# Nanobody design against an Anaerobranca CRISPR-associated protein

Target, a CRISPR-associated protein from Anaerobranca (possibly a single domain): MKGLVILSHKLTDEQVEELQIRFNVKEILYLPDELQRIWSNIDPLGELPIEKLQKILDWIEGEKGEEIVVIAQGDFGATCYIVDYCFKKGYKALYATSKRQVKEEIVNGEVITTRVFKHVNFRLYRSWEVKN

Starting nanobody, numbered sequentially along the chain: QVQLVESVGGLVQPGDSLRLSCAASGPSVSDYTLAWFRQVPGKEREFVSHINRDGRILYADSVEGRFTISRDSAKRTVYLQMNTLAPEDTAAYYCAAFKLKRTGSGLINLEESWGQGTLVTVSS

Computed backbone of the complex, before any changes:
Amino acid sequence: MKGLVILSHKLTDEQVEELQIRFNVKEILYLPDELQRIWSNIDPLGELPIEKLQKILDWIEGEKGEEIVVIAQGDFGATCYIVDYCFKKGYKALYATSKRQVKEEIVNGEVITTRVFKHVNFRLYRSWEVKN
Amino acid sequence: QVQLVESVGGLVQPGDSLRLSCAASGPSVSDYTLAWFRQVPGKEREFVSHINRDGRILYADSVEGRFTISRDSAKRTVYLQMNTLAPEDTAAYYCAAFKLKRTGSGLINLEESWGQGTLVTVSS
């Protein structure tokens, strides 16, 4: 199983461990630099840049001949586009969940408050049927 | 390479509890993530739970709230406490050990070891 990572950052050790153990991922592939720049810099002006996103879909297809799972998070519209493609192709697509935590520490007699995000798990993107 | 030996499973009634243990031997066992999987004949082996070297725990949705994983580093043992057992929990249960390796490319060559498995039967 290959894990194709479409994120703005690299996976943490915890995230890699979960993918390997739960999803039998043996190899993790990140976007090549050009495609990473596209994913990390989705233009907020105008329409969703489908032509640029197609290059990411072409990269996904380049992994033919092996089972894949796609980890996709970022711009909401771009993410929906990738996930819809995965549904149409029968690929599993995942997102990471996290908890916001507030830490208070005393450093040199001062209270320092920080926000940290703790990984919880991966979930499958699903196409839900709405009854009625 | 790590070697794993599960305790004897058993035959139980619905609603019963059962505790499995797995003794791990070999070098650097404390560096491994320890896990439980199960397999119903004719189906793929499915993830049940794991506990990593930092004590972080994950459960499959089907067992969360009923099963508890723990490890005893002094005894080099991982446990699975199975409560509120149901007929669908009938399976061969396998202990597994995983060691993560990082490469310069971000590739992870996983070292893994498996126990022989132990049968748990919940009568219907």

All structures and effects described here come from computation, and none has been measured by experiment.

## Step 1: I to W at position 108

Predicted effect on affinity of I to W at position 108: none. This CDR3 residue rests against the target's V16, and the larger indole also reaches I28. The binder's L100 gains contact with V16, while its T33 stops packing against the target's E17. The extra hydrophobic surface brings no net benefit, and the starting design remains the current lead.

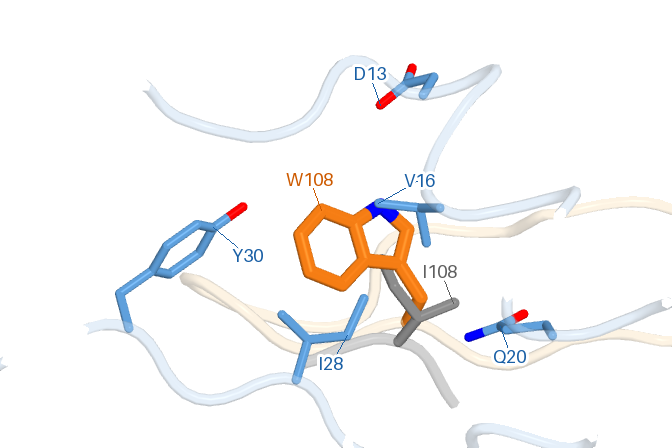
I to W at binder position 108 near target V16 and I28, with the old side chain gray, the new one orange and target residues blue. Here and below, any dashes link polar atoms that lie close in one sampled model; only those that persist from model to model count as bonds in the text.

## Step 2: L to I at position 100

The model suggests that L to I at position 100 leaves affinity where it was. Both isomers pack against the target's helical E17 from CDR3. The pose shifts: the binder's L107 picks up target D13 and Q20, while its I108 and L110 let go of V16 and Q20, respectively. These changes appear to cancel, and L100 stays.

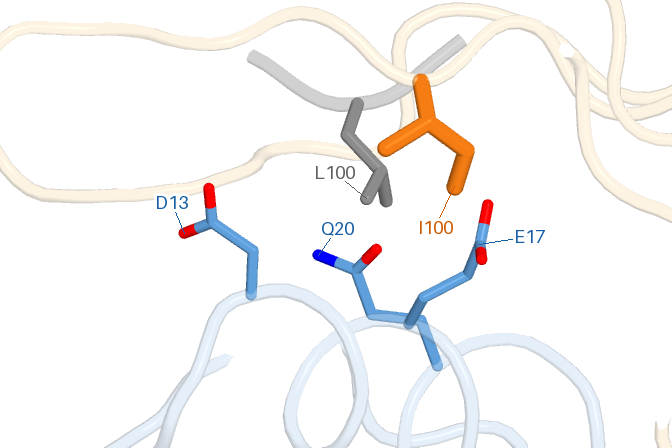
L to I at binder position 100, with target D13, E17 and Q20.

## Step 3: F to Q at position 98

With F to Q at position 98 introduced, predicted affinity falls sharply. F98, in CDR3, lies against I21 on the target's helix, as do the binder's T33, F37 and F47. The glutamine variant cannot be placed reliably on the target, so its contacts are unknown. A polar amide is probably a poor substitute for an aromatic ring in this hydrophobic cluster. F98 is retained.

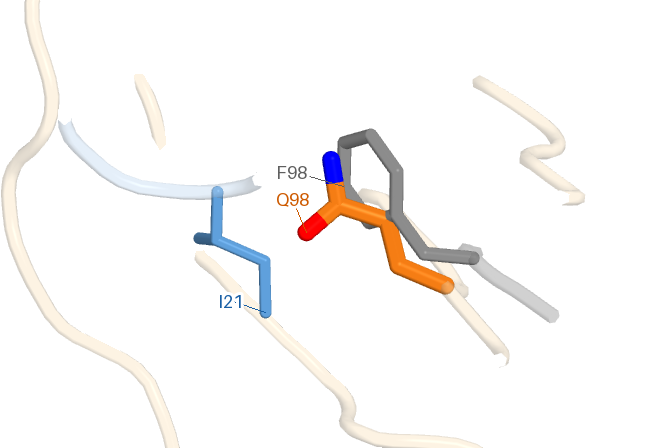
F to Q at binder position 98, beside target I21.

## Step 4: L to E at position 58

Against the target, the variant with L to E at position 58 is predicted to perform worse than the current lead. The CDR2 leucine packs against target E18 and R22, whereas glutamate leaves the model without a trustworthy binding mode. A carboxylate could in principle pair with R22, but it may be repelled by a helix that also carries E14, E17 and E18. The mutation is dropped.

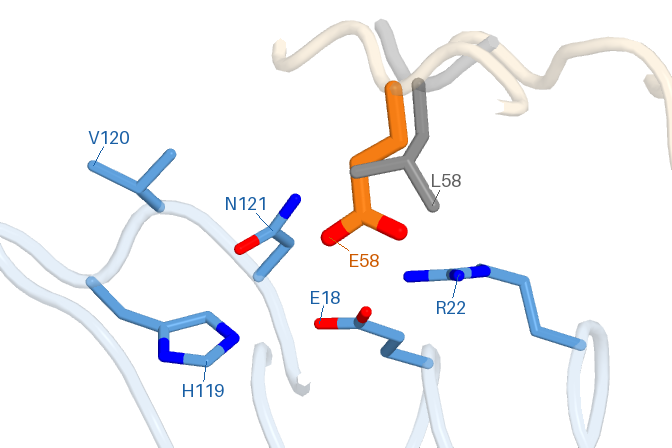
L to E at binder position 58, with target E18, R22 and the H119 to N121 segment.

## Step 5: G to R at position 106

If G to R at position 106 is tested, it is expected to come out ahead of the current lead. The CDR3 glycine has no lasting contact with the target. Arginine lies along target L29, Y30, L31 and P32, where a strand runs into a loop. It pairs backbone to backbone with Y30 and also hydrogen bonds to the main chain of Y30 and L31.

The pose shifts as well. The binder's S105 gains a backbone hydrogen bond to target K10, R56 forms a salt bridge with E17, and L100 reaches V16, although T33 loses its hold on E17 and I21. The likely benefit is a new anchor for CDR3, built from packing and hydrogen bonds without a salt bridge from R106 itself. This variant becomes the current lead.

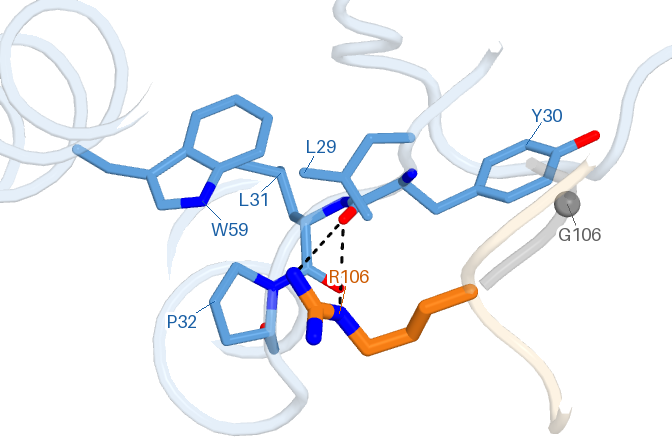
G to R at binder position 106, with the old binder laid onto the new pose beside target L29, Y30, L31 and P32.

## Step 6: L to T at position 107

The variant with L to T at position 107 is predicted to bind far more weakly than the current lead. In the new pose, this CDR3 leucine spans E27 and L29 on the target's strand, and the shorter threonine reaches only E27. The neighbouring R106 stops packing on target Y30 and L31, and R56 loses its salt bridge to E17.

Binder residues T33, F37 and F47 gain contacts with the target's helix, but these do not compensate. In this background, the mutation seems to loosen the anchor at position 106. L107 stays.

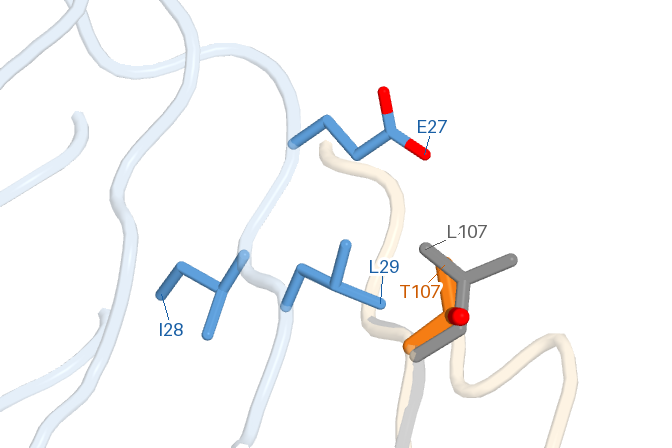
L to T at binder position 107, over target E27, I28 and L29.

## Step 7: K to G at position 99

Expected effect on affinity of K to G at position 99: beneficial. The CDR3 lysine makes no persistent target contact, while glycine forms a backbone hydrogen bond to the target's Q20. The binder's T33 regains its hydrogen bond and packing with E17, and F98 packs on I21 again. In exchange, L100 leaves target V16, R102 loses its salt bridge to D13, and R106 no longer packs on Y30.

Glycine allows backbone angles that other residues disfavor, so it may let the loop settle more comfortably against the helix. The current lead now carries G99 and R106.

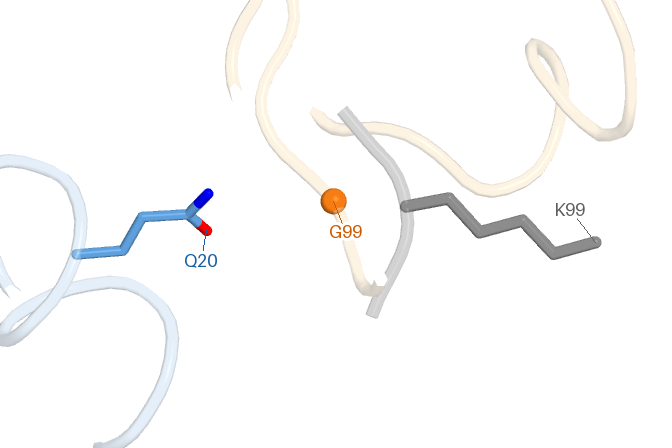
K to G at binder position 99, next to target Q20.

## Step 8: L to F at position 110

The model suggests that L to F at position 110 leaves affinity about the same. This CDR3 leucine sits between the target's helix and strand, touching V16, Q20, V25, K26 and I28 and pairing with the K26 backbone. Phenylalanine preserves all of this and adds E27, to which the binder's N109 now hydrogen bonds. Leucine apparently fills the site well enough already, and it is kept.

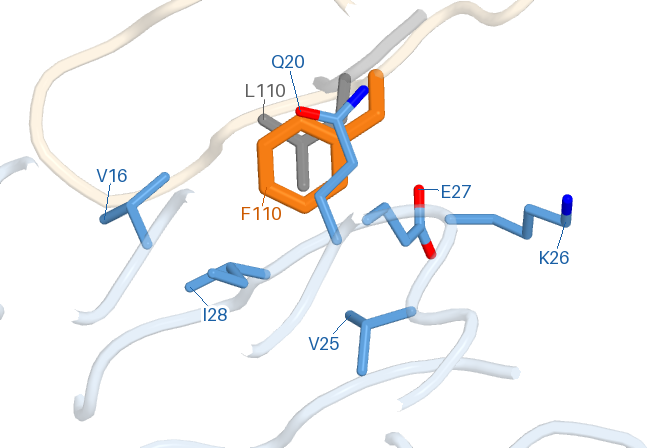
L to F at binder position 110, among target V16, Q20, V25, K26, E27 and I28.

## Step 9: L to H at position 107

With L to H at position 107 introduced, computed affinity drops. Leucine covers target E27 and L29, while histidine touches only L29, and nothing changes elsewhere. The rigid, polar imidazole may fit this face of the strand poorly, though the contacts alone do not establish why. The current lead is unchanged.

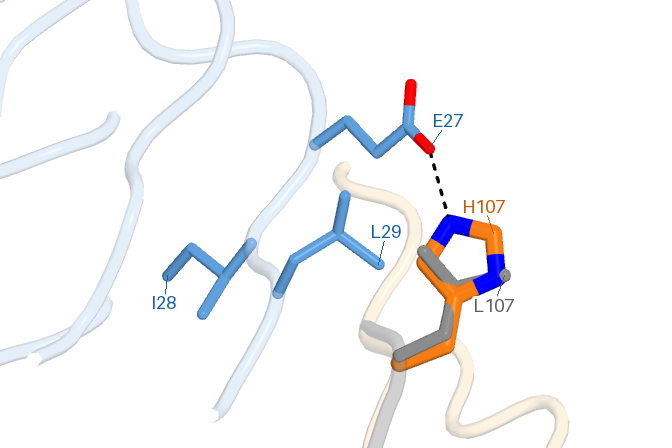
L to H at binder position 107, over target E27, I28 and L29.

## Step 10: N to K at position 109

Against the target, the variant with N to K at position 109 performs worse than the current lead in the model. Either side chain at this CDR3 position only grazes target K26 and E27. Lysine forms no salt bridge with E27 and might be disfavored near the positive K26, but the contacts offer no clear explanation. N109 is retained.

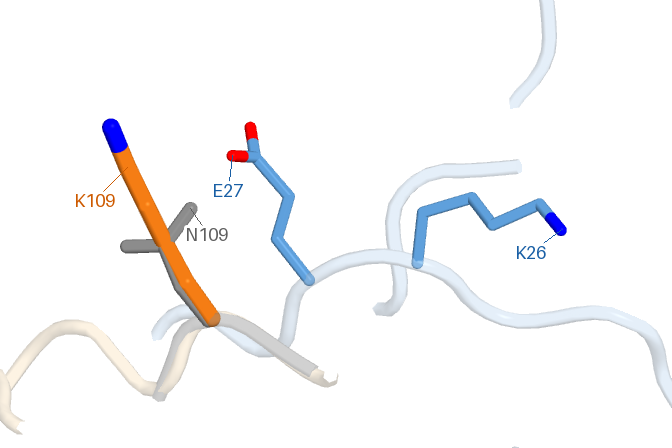
N to K at binder position 109, near target K26 and E27.

## Step 11: L to T at position 107

If L to T at position 107 is tested with G99 present, the prediction is that it comes out ahead of the current lead. Threonine gives up target E27 and keeps L29, the reverse of step 6, and this time the binder's R106 loses nothing.

The two threonine variants differ only at position 99, so the mutation's effect evidently depends on the rest of the loop. Contacts do not explain the gain, since histidine also keeps only L29 and does worse. One possibility is that beta-branched threonine favors an extended backbone that the G99 loop can accommodate. T107 joins the current lead.

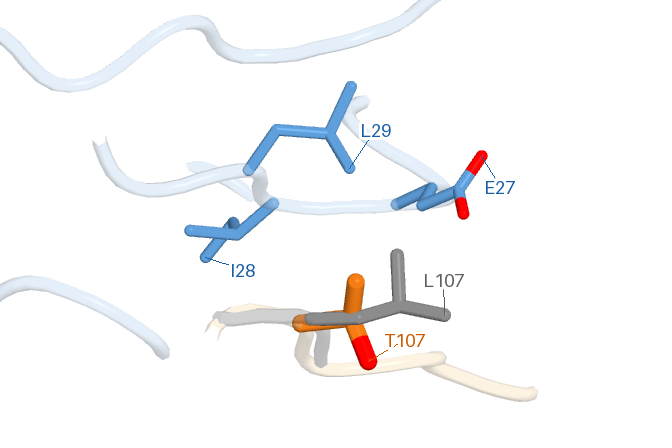
L to T at binder position 107 in the G99 background, with target E27, I28 and L29.

## Step 12: N to K at position 52

The variant with N to K at position 52 is expected to bind more weakly than the current lead. The CDR2 asparagine only brushes the target's E17. Lysine packs against it and forms a salt bridge, but the binder's H50 loses contact with I21. An exposed ion pair often yields little once desolvation is paid for, and here it may not offset the lost packing. N52 stays.

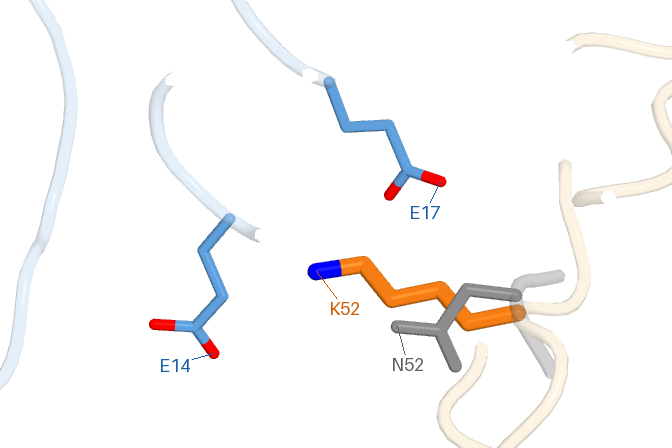
N to K at binder position 52, facing target E14 and E17.

## Step 13: L to Y at position 58

Effect on affinity of L to Y at position 58: none expected. In the current lead, L58 no longer touches the target consistently. Tyrosine reaches across to hydrogen bond with target E14 and pack on R22, while the binder's L110 loses V16. A neutral aromatic residue seems acceptable where glutamate was not in the starting design, but it offers no advantage and is not adopted.

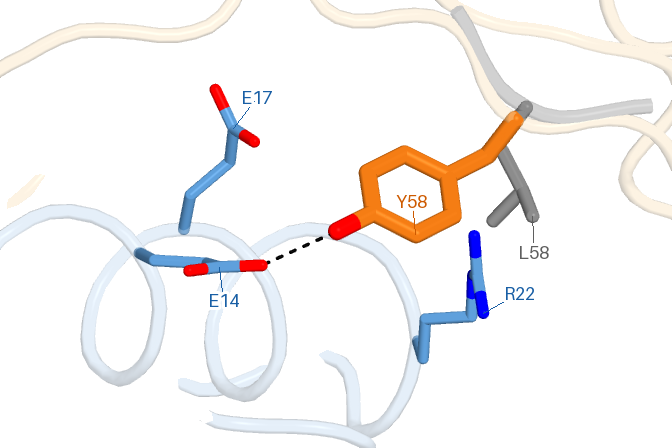
L to Y at binder position 58, with target E14, E17 and R22.

## Step 14: L to F at position 110

The model suggests that L to F at position 110, now alongside T107, lowers affinity. Phenylalanine keeps the leucine's contacts, including the backbone pairing with target K26, but does not add E27 as it did in step 8. The binder's I108 trades target Y30 for V16, while H50 gains E17 and N109 gains E27. The bulkier ring may nudge the loop away from Y30, at a cost in this background. L110 is kept.

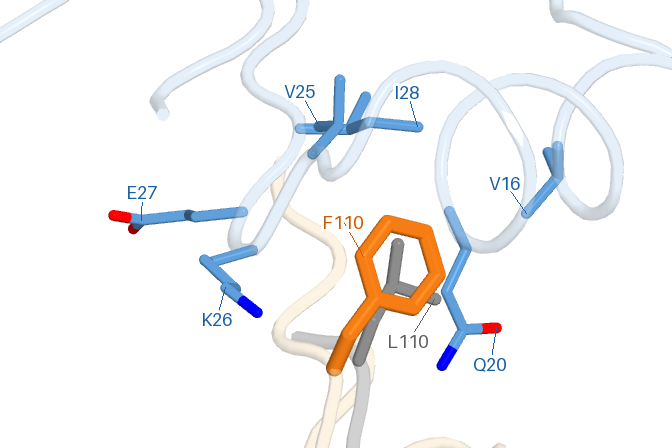
L to F at binder position 110 in the T107 background, among target V16, Q20, V25, K26 and I28.

## Step 15: G to T at position 104

With G to T at position 104 introduced, predicted affinity holds steady. Neither residue engages the target consistently from this part of CDR3, and the only change is that the binder's T107 picks up target E27. The position seems to tolerate a small side chain without benefiting from it, so G104 remains.

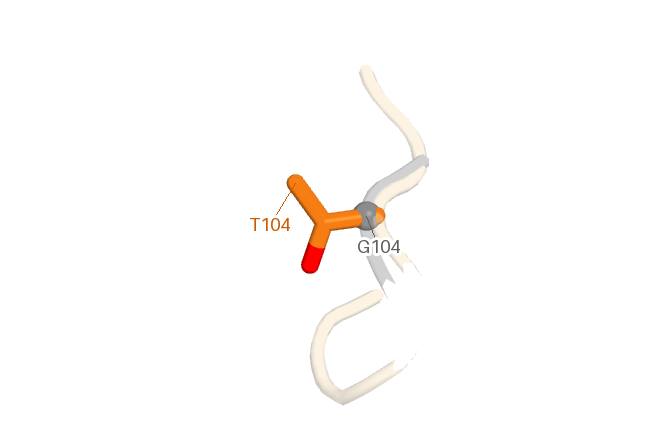
G to T at binder position 104, with no target residue close enough to be drawn.

## Step 16: S to A at position 105

Against the target, the variant with S to A at position 105 is modelled as on par with the current lead. This CDR3 residue hydrogen bonds to the target's K10 through its backbone, which alanine does equally well. The serine hydroxyl appears dispensable, but removing it gains nothing, and S105 stays.

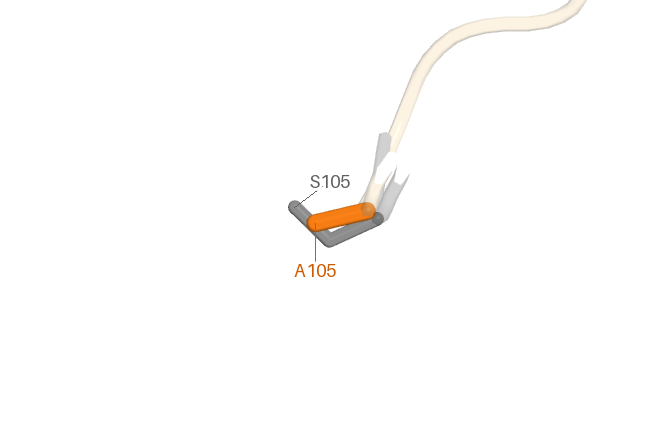
S to A at binder position 105, with no target residue close enough to be drawn.

## The resulting design

The best design is the one from step 11, combining K to G at position 99, G to R at position 106 and L to T at position 107. Its interface is modelled with confidence, and it is predicted to bind far better than the starting nanobody.

Final sequence: QVQLVESVGGLVQPGDSLRLSCAASGPSVSDYTLAWFRQVPGKEREFVSHINRDGRILYADSVEGRFTISRDSAKRTVYLQMNTLAPEDTAAYYCAAFGLKRTGSRTINLEESWGQGTLVTVSS

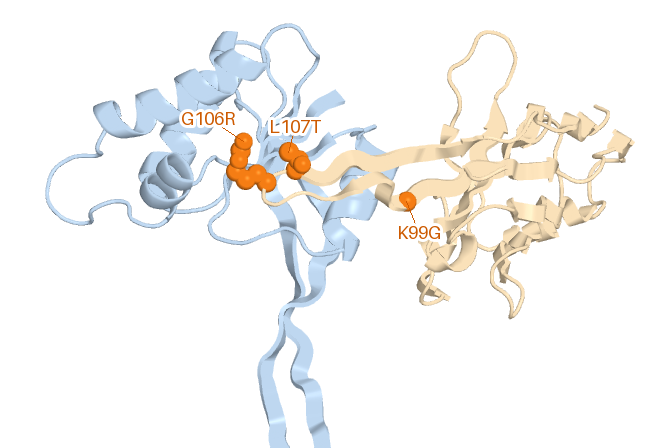
The whole final complex, with the target pale blue, the binder pale orange and side chains that differ from the start as orange spheres.

## What this target wants from a binder

The predictions favor a binder that holds both the target's helix, from E14 to I21, and the neighbouring stretch from K26 to P32. On the helix, they favor hydrophobic cover for I21, provided by the binder's F98 together with F47, H50 and T33. T33 also hydrogen bonds to target E17, and R56 pairs with E14. Glycine is preferred to lysine at binder position 99, where the backbone bonds to target Q20.

Along the strand, the favored CDR3 pairs main chain to main chain, with binder R106, I108 and L110 meeting target Y30, I28 and K26. Position 106 benefits from arginine's reach toward L31 and P32. Medium-sized aliphatic residues suffice at 108 and 110, and E112 adds a salt bridge to target K26. Threonine is favored at 107, but only together with G99.

The predictions argue against glutamine at binder position 98, glutamate at 58, histidine at 107, and lysine at 52 or 109, even where a salt bridge looks available. Larger aromatics at 58, 108 and 110 bring no predicted gain despite new contacts. Positions 107 and 110 both respond differently as the loop around them changes, so mutations there are best judged afresh in each new background.